# Substitutions in an antibody Fv against a DUF4440 protein

The target is a DUF4440 domain-containing protein from Alphaproteobacteria.

Target sequence: MMDDGKVWSGEKRFWLEGSEAFDALMDDECLMVFPGMGVMPAMETRDALRHAPRWSSVDFADCKIARPDADTLVLAYKAEGHRDGDTPYRAYCSSTYRCHDHRWKLVQHQQTPLR

Starting Fv, numbered sequentially along each chain: VH: EVQLVESGGGLIQPGGSLRLSCVVSGFDVHWDDMSWIRQAPGKGLEWVSVIFVIGVTSYADSVKGRFTISRDSSQNTLYLQMNSLRAEDTAVYYCARNDDENNAWGQGTLVTVSS VL: DIQMTQSPSPLSASVGDRVTITCQASQDVSTSLNWYQQKPGKAPKLLIHDASILQAGVPSRFSGSGSGTDFTFTISSLQPEDIATYYCQQKKSLSYTFGGGTKVEIK

Predicted starting complex, target first:
Amino acid sequence: MMDDGKVWSGEKRFWLEGSEAFDALMDDECLMVFPGMGVMPAMETRDALRHAPRWSSVDFADCKIARPDADTLVLAYKAEGHRDGDTPYRAYCSSTYRCHDHRWKLVQHQQTPLR
Amino acid sequence: EVQLVESGGGLIQPGGSLRLSCVVSGFDVHWDDMSWIRQAPGKGLEWVSVIFVIGVTSYADSVKGRFTISRDSSQNTLYLQMNSLRAEDTAVYYCARNDDENNAWGQGTLVTVSS
Amino acid sequence: DIQMTQSPSPLSASVGDRVTITCQASQDVSTSLNWYQQKPGKAPKLLIHDASILQAGVPSRFSGSGSGTDFTFTISSLQPEDIATYYCQQKKSLSYTFGGGTKVEIK
Repeated sequence: MMDDGKVWSGEKRFWLEGSEAFDALMDDECLMVFPGMGVMPAMETRDALRHAPRWSSVDFADCKIARPDADTLVLAYKAEGHRDGDTPYRAYCSSTYRCHDHRWKLVQHQQTPLR
Repeated sequence: EVQLVESGGGLIQPGGSLRLSCVVSGFDVHWDDMSWIRQAPGKGLEWVSVIFVIGVTSYADSVKGRFTISRDSSQNTLYLQMNSLRAEDTAVYYCARNDDENNAWGQGTLVTVSS
Repeated sequence: DIQMTQSPSPLSASVGDRVTITCQASQDVSTSLNWYQQKPGKAPKLLIHDASILQAGVPSRFSGSGSGTDFTFTISSLQPEDIATYYCQQKKSLSYTFGGGTKVEIK
């Protein structure tokens, strides 16, 4: 069972590390939803994000974890992402993880932007 | 009032480089998806590139590897770096705010690629 | 890239005529289809987004319909100020391709 601290540290890797996190932690059948980009399968997500700038920092608030069963994690949170000199990006987010063969992989992520 | 003003166009020889600028006002360049669209003289519109809020970029096949879209939030400016220019790149280049509810276009800047 | 085919091009009509322009996508774009108007010497203006939603301030004689691969743009009663070239654009994919355009002229 992955503890809550490790869960949130793993989620932050997707924001801060970009393609390294997606290669390591994203399931091949993951579905992603980003502002303006629609619904993106895993392969398209990896390709699209390969060269995207990393967030320099991210803060999570209103963090909740649901554990519907031993092999499923559902995260909901508010994110505030920062990039050099930009106004902060804020979004409500959700993520779903599944465990298979003792490995937790992201299978769903969505961002709903705030302004 | 929302304004987009393109600049940097001019006459250049094939193989040369130009950087187009689009200075925006009335909104932040990083809060919306931004595009470059071009129109060859007497021809139709051709989408060139987009940069999304989260920093993902996409390019038309005809310009991949030669053109780079970017933005600088401190200058509130969108850029198009155009390298290895060809005669078929001759066009008026427009920048546009892609928000469908708040769509806006600049007036365009002419790029002529000729020997 | 998703290819967009417009017809007719060009189109001539009289003031008061109903004008219909079609746009066909090479792949399913759902309702992610915009219509633009471009008058000579001017930048394009978005008239309709999401296949059928009129932009604020756009006259009600303009309308759009369709989903999937086949889309229609209609001017219910052509006015002299509607002389322009009209373009469709899909935004389903991350590559926002335009149709070839339809120039509308007065007879």

All structures and effects below are computed predictions, and real binding may differ.

1. The starting design, our first parent, receives VH V53→I and VH N98→D. V53 rests against target Y89, while N98 has no stable contact. The pair is expected to help, and this variant becomes the parent. I53 still meets Y89, and D98 stays off the target. The extra carbon may fit the aromatic ring better, but neither substitution is tested alone.

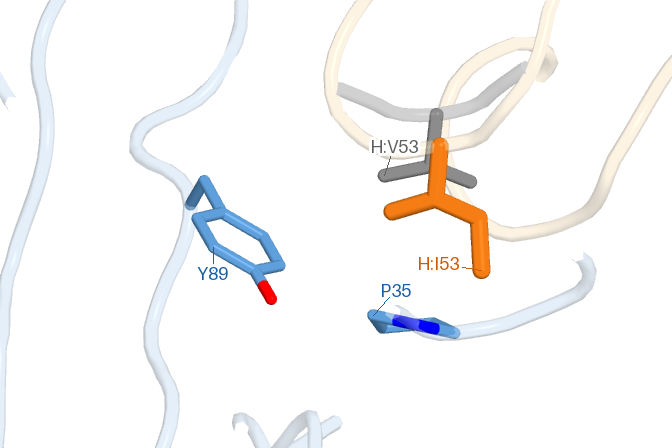
VH V53→I near target P35 and Y89, with the old side chain gray, the new one orange and target residues blue. These views use one predicted model apiece and draw its polar contacts as dashes; only those that persist from model to model count as bonds in the text.

2. Next come VH D33→M, F52→N and N102→D. D33 grazes target P35 and G36, F52 lies against G36 and M37, and N102 brushes R115. This variant is far inferior by the score. The model cannot place it reliably, perhaps because a small amide is a poor replacement for a ring covering a nonpolar surface.

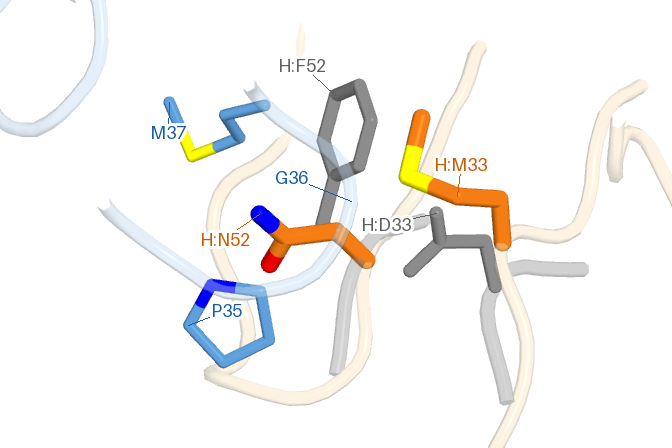
VH F52→N and D33→M near target P35, G36 and M37.

3. VH W31→Y, I53→W and V56→Y alter residues that touch target R115, Y89 and the M37/A48/L49 patch, respectively. Together they are expected to hurt badly. No dependable pose emerges, and large rings may crowd the spaces that I53 and V56 occupied.

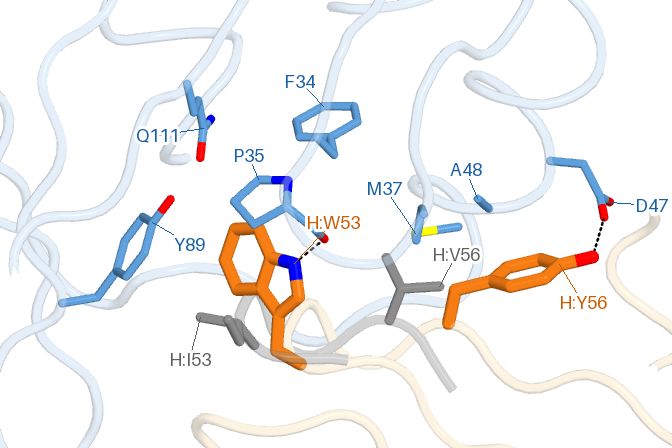
VH I53→W and V56→Y near target P35, M37, A48 and Y89.

4. This variant combines VH H30→F, F52→G and G55→R. H30 has no lasting partner, F52 covers target G36 and M37, and G55 skims A52, P53 and R83. By the score, it is greatly inferior. The Fv docks differently: F30 meets target R13, A24 and L25, R55 forms a salt bridge with E20, and G52 holds nothing. These contacts apparently cannot replace the original site.

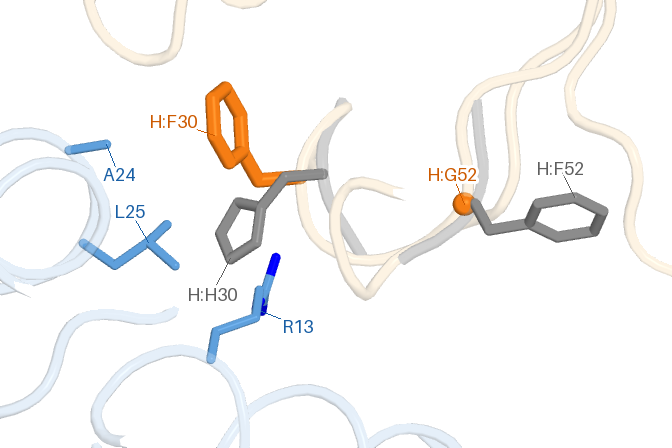
VH H30→F and F52→G near target R13, A24 and L25, with parent and variant overlaid.

5. VH V56→I is paired with VL Y96→H. V56 sits on target M37, A48 and L49, and Y96 hydrogen-bonds to the backbone of G36. The combination is expected to hurt. I56 keeps the same neighbors, whereas the shorter H96 loses its contact. That loss or a tighter squeeze at VH 56 could outweigh the contacts gained elsewhere.

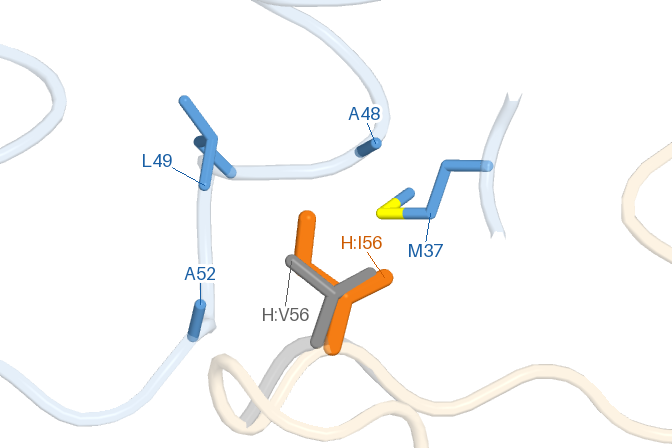
VH V56→I near target M37, A48, L49 and A52.

6. VH F52→L and VL Y96→D both affect target G36, which F52 covers along with M37 and whose backbone hydrogen-bonds to Y96. The result is far inferior to the parent by the score, and its placement is uncertain. Leucine is hydrophobic but lacks a flat face, which may matter against a glycine.

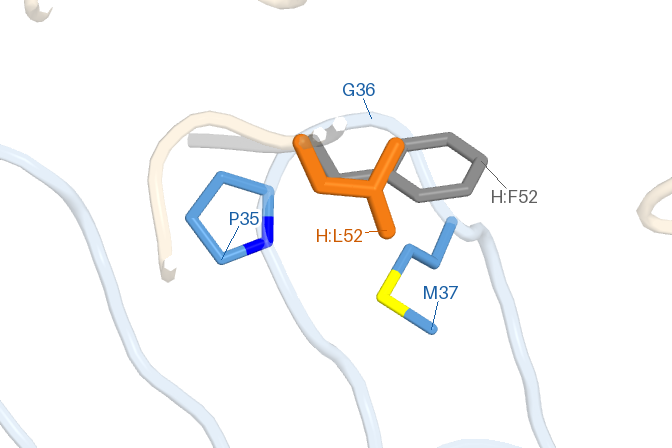
VH F52→L near target P35, G36 and M37, with variant and parent overlaid.

7. Consider VH W31→E with I54→V. W31 leans on target R115, while I54 nestles among F34, P35, M37 and Y89 and makes a backbone hydrogen bond to R83. These substitutions are expected to hurt considerably. E31 finds no steady partner despite the nearby arginine, and the salt bridge from VH D32 to R115 disappears. V54 retains only P35 and Y89, suggesting that valine is too short for this pocket.

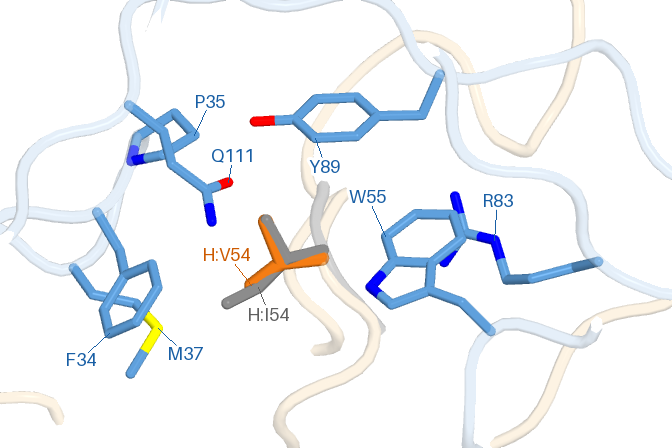
VH I54→V near target F34, P35, M37, R83 and Y89.

8. In VH D28→Y plus H30→Q, the old aspartate hydrogen-bonds to target T87 and the histidine has no steady contact. The score marks this variant as much inferior. Q30 takes over the bond to T87, and Y28 goes unused. VH W31 leaves target R115 for P88 and Y89, and VH D32 loses its salt bridge, so letting go of R115 is a plausible cause.

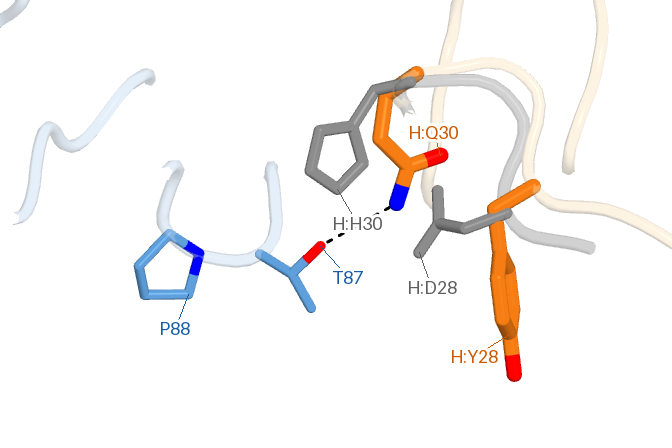
VH H30→Q and D28→Y near target T87 and P88.

9. VH D33→Y accompanies VL L94→I. D33 lightly touches target P35 and G36, and L94 contacts M37 and M40. The changes are expected to hurt. I94 keeps both methionines, while Y33 presses on P35 and G36 and hydrogen-bonds to the G36 backbone. However, VH D28, VH D32 and VL Y96 lose their bonds to target T87, R115 and G36, respectively. The new ring may gain its contacts by displacing others.

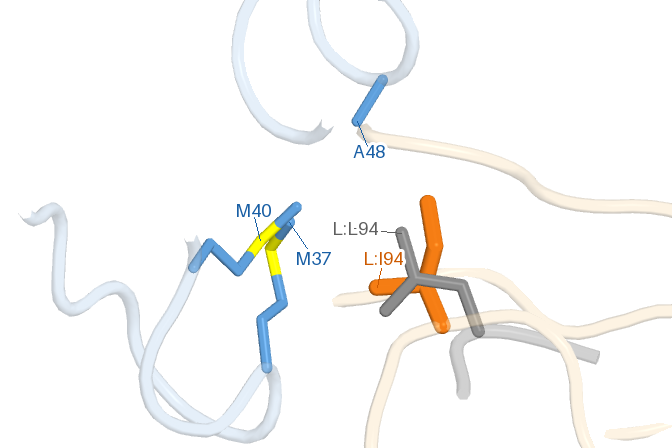
VL L94→I near target M37, M40 and A48.

10. Here the substitutions are VH I54→P and V56→I. I54 fills the pocket of target F34, P35, M37 and Y89 and bonds to R83 through its backbone, while V56 meets M37, A48 and L49. A large drop leaves the variant inferior by the score, without a trustworthy pose. Proline shortens the side chain and restricts the backbone, which could distort CDR-H2.

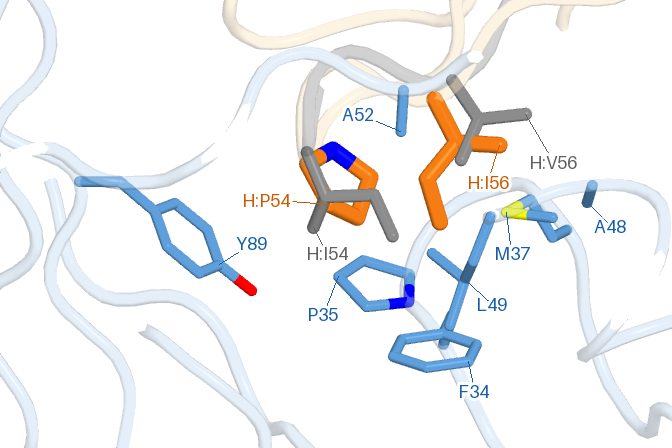
VH I54→P and V56→I near target F34, P35, M37, A48 and Y89.

11. VH D28→S changes the hydrogen-bond partner of target T87, and VH F52→L changes the ring over G36 and M37. This is expected to hurt severely. The model settles on no convincing complex. Because variant 6 shares L52 and behaves alike, suspicion falls on the missing ring.

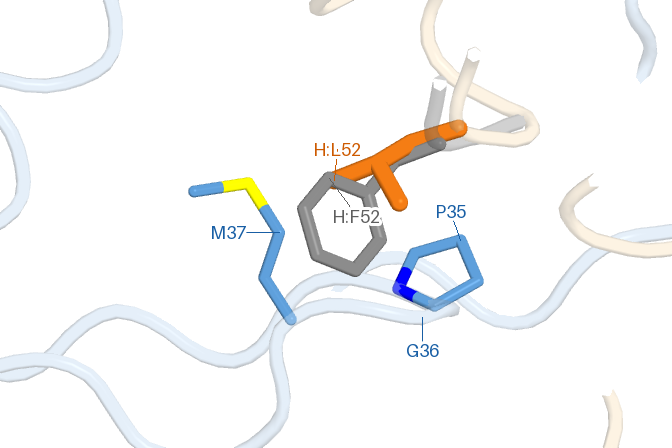
VH F52→L near target P35, G36 and M37.

12. VH H30→S, VH D33→P and VL S30→D arrive together. Of the old residues, only D33 reaches the target, grazing P35 and G36. The variant is superior by the score and becomes the parent. VH S30 replaces D28 as the hydrogen-bond partner of target T87, and framework VH R71 gains a salt bridge to D86. P33 just brushes G36, VL D30 makes no stable contact, and VL Y96 loses its bond to G36. The new polar contacts, or removing an acid beside a nonpolar loop, could explain the gain.

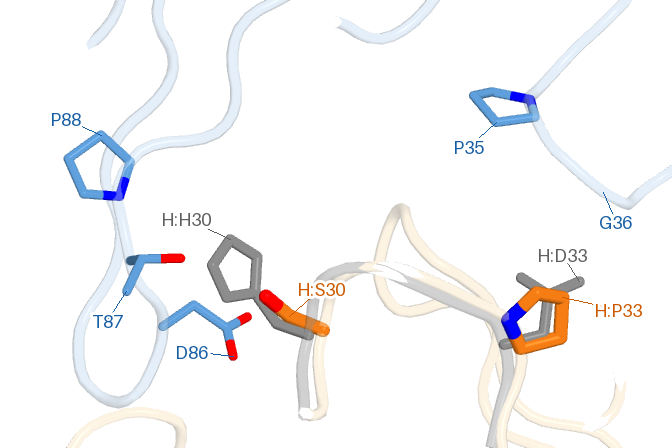
VH H30→S and D33→P near target P35, G36, D86 and T87.

13. The new parent receives VH F52→V and VL L94→V. Both old residues touch target M37, and F52 also covers G36. The two valines are expected to hurt greatly. Each still reaches M37, but V52 leaves G36, and VH W31 loses its backbone bond to R115. VL Y96 regains its bond to G36, which apparently cannot offset the reduced packing.

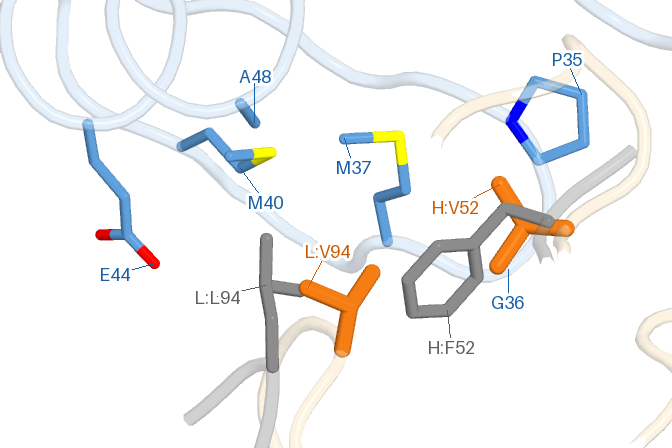
VH F52→V and VL L94→V near target G36, M37 and M40.

14. VH F52→L is now joined by I53→Y. F52 lies on target G36 and M37, and I53 on P35 and Y89. By the score the variant is far inferior, and no reliable pose is found. This fits the earlier L52 results, though a bulky Y53 may add crowding.

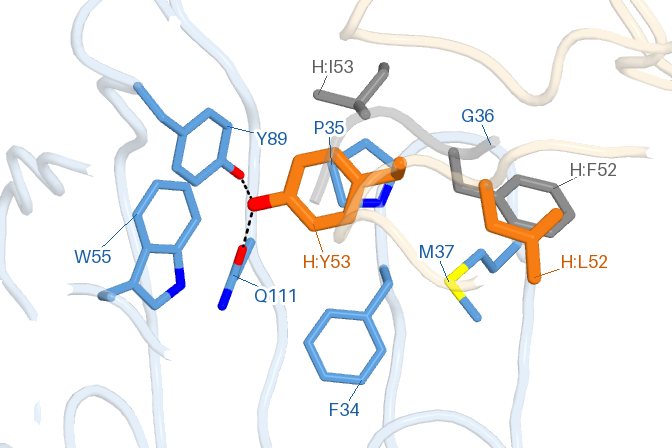
VH I53→Y and F52→L near target P35, G36, M37 and Y89.

15. VH R97→E reverses a charge with no steady target contact, and VL L94→R replaces a leucine resting on target M37. The pair is expected to hurt. R94 keeps M37 and adds a salt bridge to E44, while E97 remains unengaged. The contacts do not explain the decline.

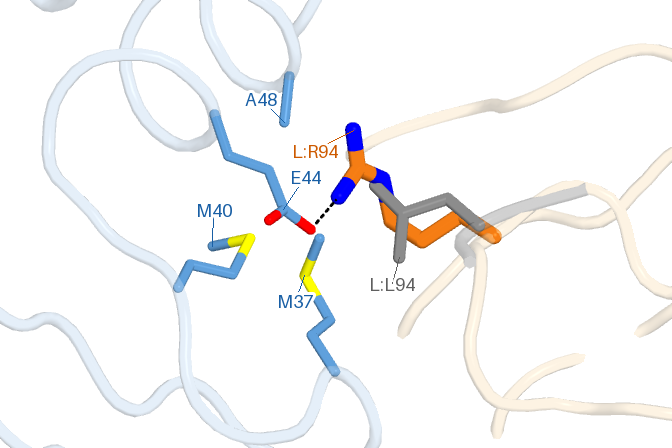
VL L94→R near target M37, M40 and E44.

16. This variant carries VH W31→A, F52→Y and G55→M. W31 holds target R115 through packing and a backbone bond, F52 covers G36 and M37, and G55 skirts A52, P53 and R83. It proves much inferior by the score. Y52 preserves the ring's contacts and M55 reaches P53, R83 and D86, but A31 scarcely meets R115, and VH S73 loses its backbone bond to G85. Losing the tryptophan or crowding the turn at VH 55 may be responsible.

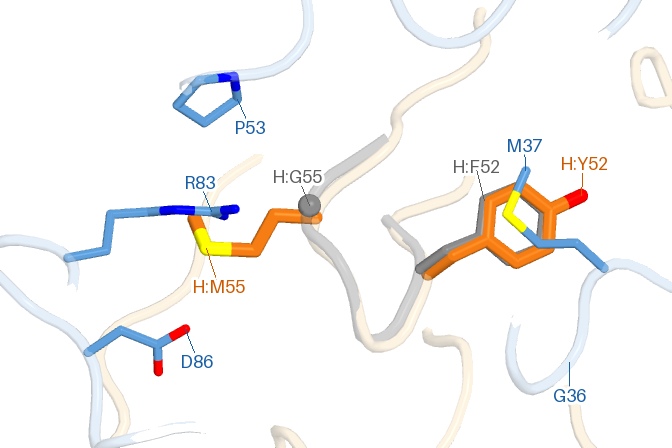
VH G55→M and F52→Y near target G36, M37, P53, R83 and D86.

17. VH P33→G and I53→V shrink a residue that brushes target G36 and one that contacts P35 and Y89. The score is about level, and the parent is retained. G33 has no steady contact, V53 keeps both partners, and VH W31 loses its backbone bond to R115. This suggests that neither P33 nor I53 is essential, and cautions against crediting I53 for variant 1.

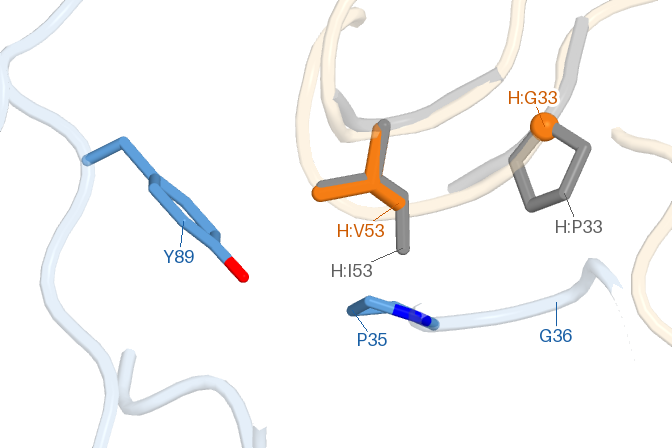
VH I53→V and P33→G near target P35, G36 and Y89.

18. VL L94→P and Y96→L alter CDR-L3, where L94 rests on target M37 and Y96 grazes G36. They are expected to hurt. P94 only skims M40, and L96 has no stable contact. VL S93 picks up M37 and VH D28 regains T87, but these probably make up too little for the lost leucine packing.

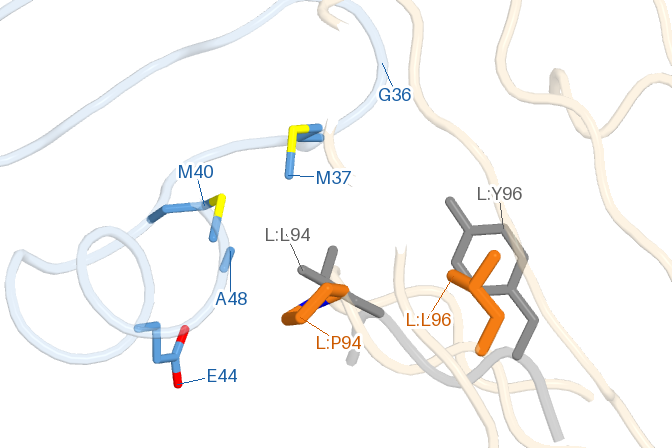
VL L94→P and Y96→L near target G36, M37 and M40.

Variant 12 is the best overall, far superior to the start by the score and with a confidently predicted interface. It carries VH H30→S, D33→P, V53→I and N98→D, plus VL S30→D.

Final Fv: VH: EVQLVESGGGLIQPGGSLRLSCVVSGFDVSWDPMSWIRQAPGKGLEWVSVIFIIGVTSYADSVKGRFTISRDSSQNTLYLQMNSLRAEDTAVYYCARDDDENNAWGQGTLVTVSS VL: DIQMTQSPSPLSASVGDRVTITCQASQDVDTSLNWYQQKPGKAPKLLIHDASILQAGVPSRFSGSGSGTDFTFTISSLQPEDIATYYCQQKKSLSYTFGGGTKVEIK

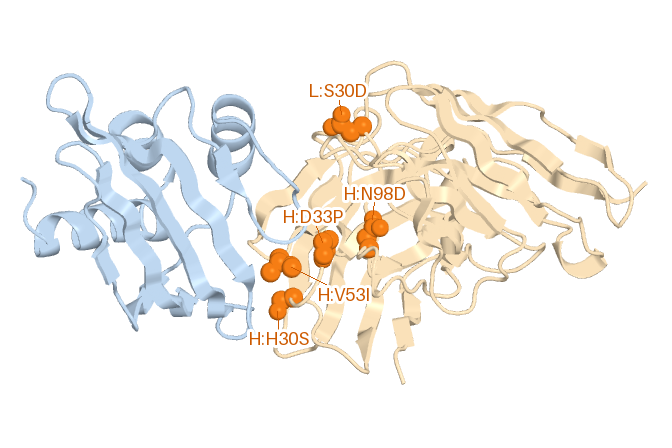
The final complex, with the target pale blue, the Fv pale orange and side chains that differ from the start as orange spheres.

For this target, the predictions favor a close hydrophobic fit around its F34–M37 loop and Y89. That means phenylalanine at VH 52 over G36 and M37, isoleucine or valine at VH 53, isoleucine at VH 54, valine at VH 56 and leucine at VL 94. Around this core, they favor VH W31 and D32 holding target R115, a small polar VH S30 at T87, and framework VH R71 and S73 meeting D86 and G85.

The predictions disfavor variants that replace VH F52, shorten VH W31 or I54, put large residues at VH 33, 53, 55 or 56, or break the salt bridge to target R115. Since every variant combines substitutions, these preferences remain inferences, but new contacts repeatedly fail to compensate for disturbing the existing ones.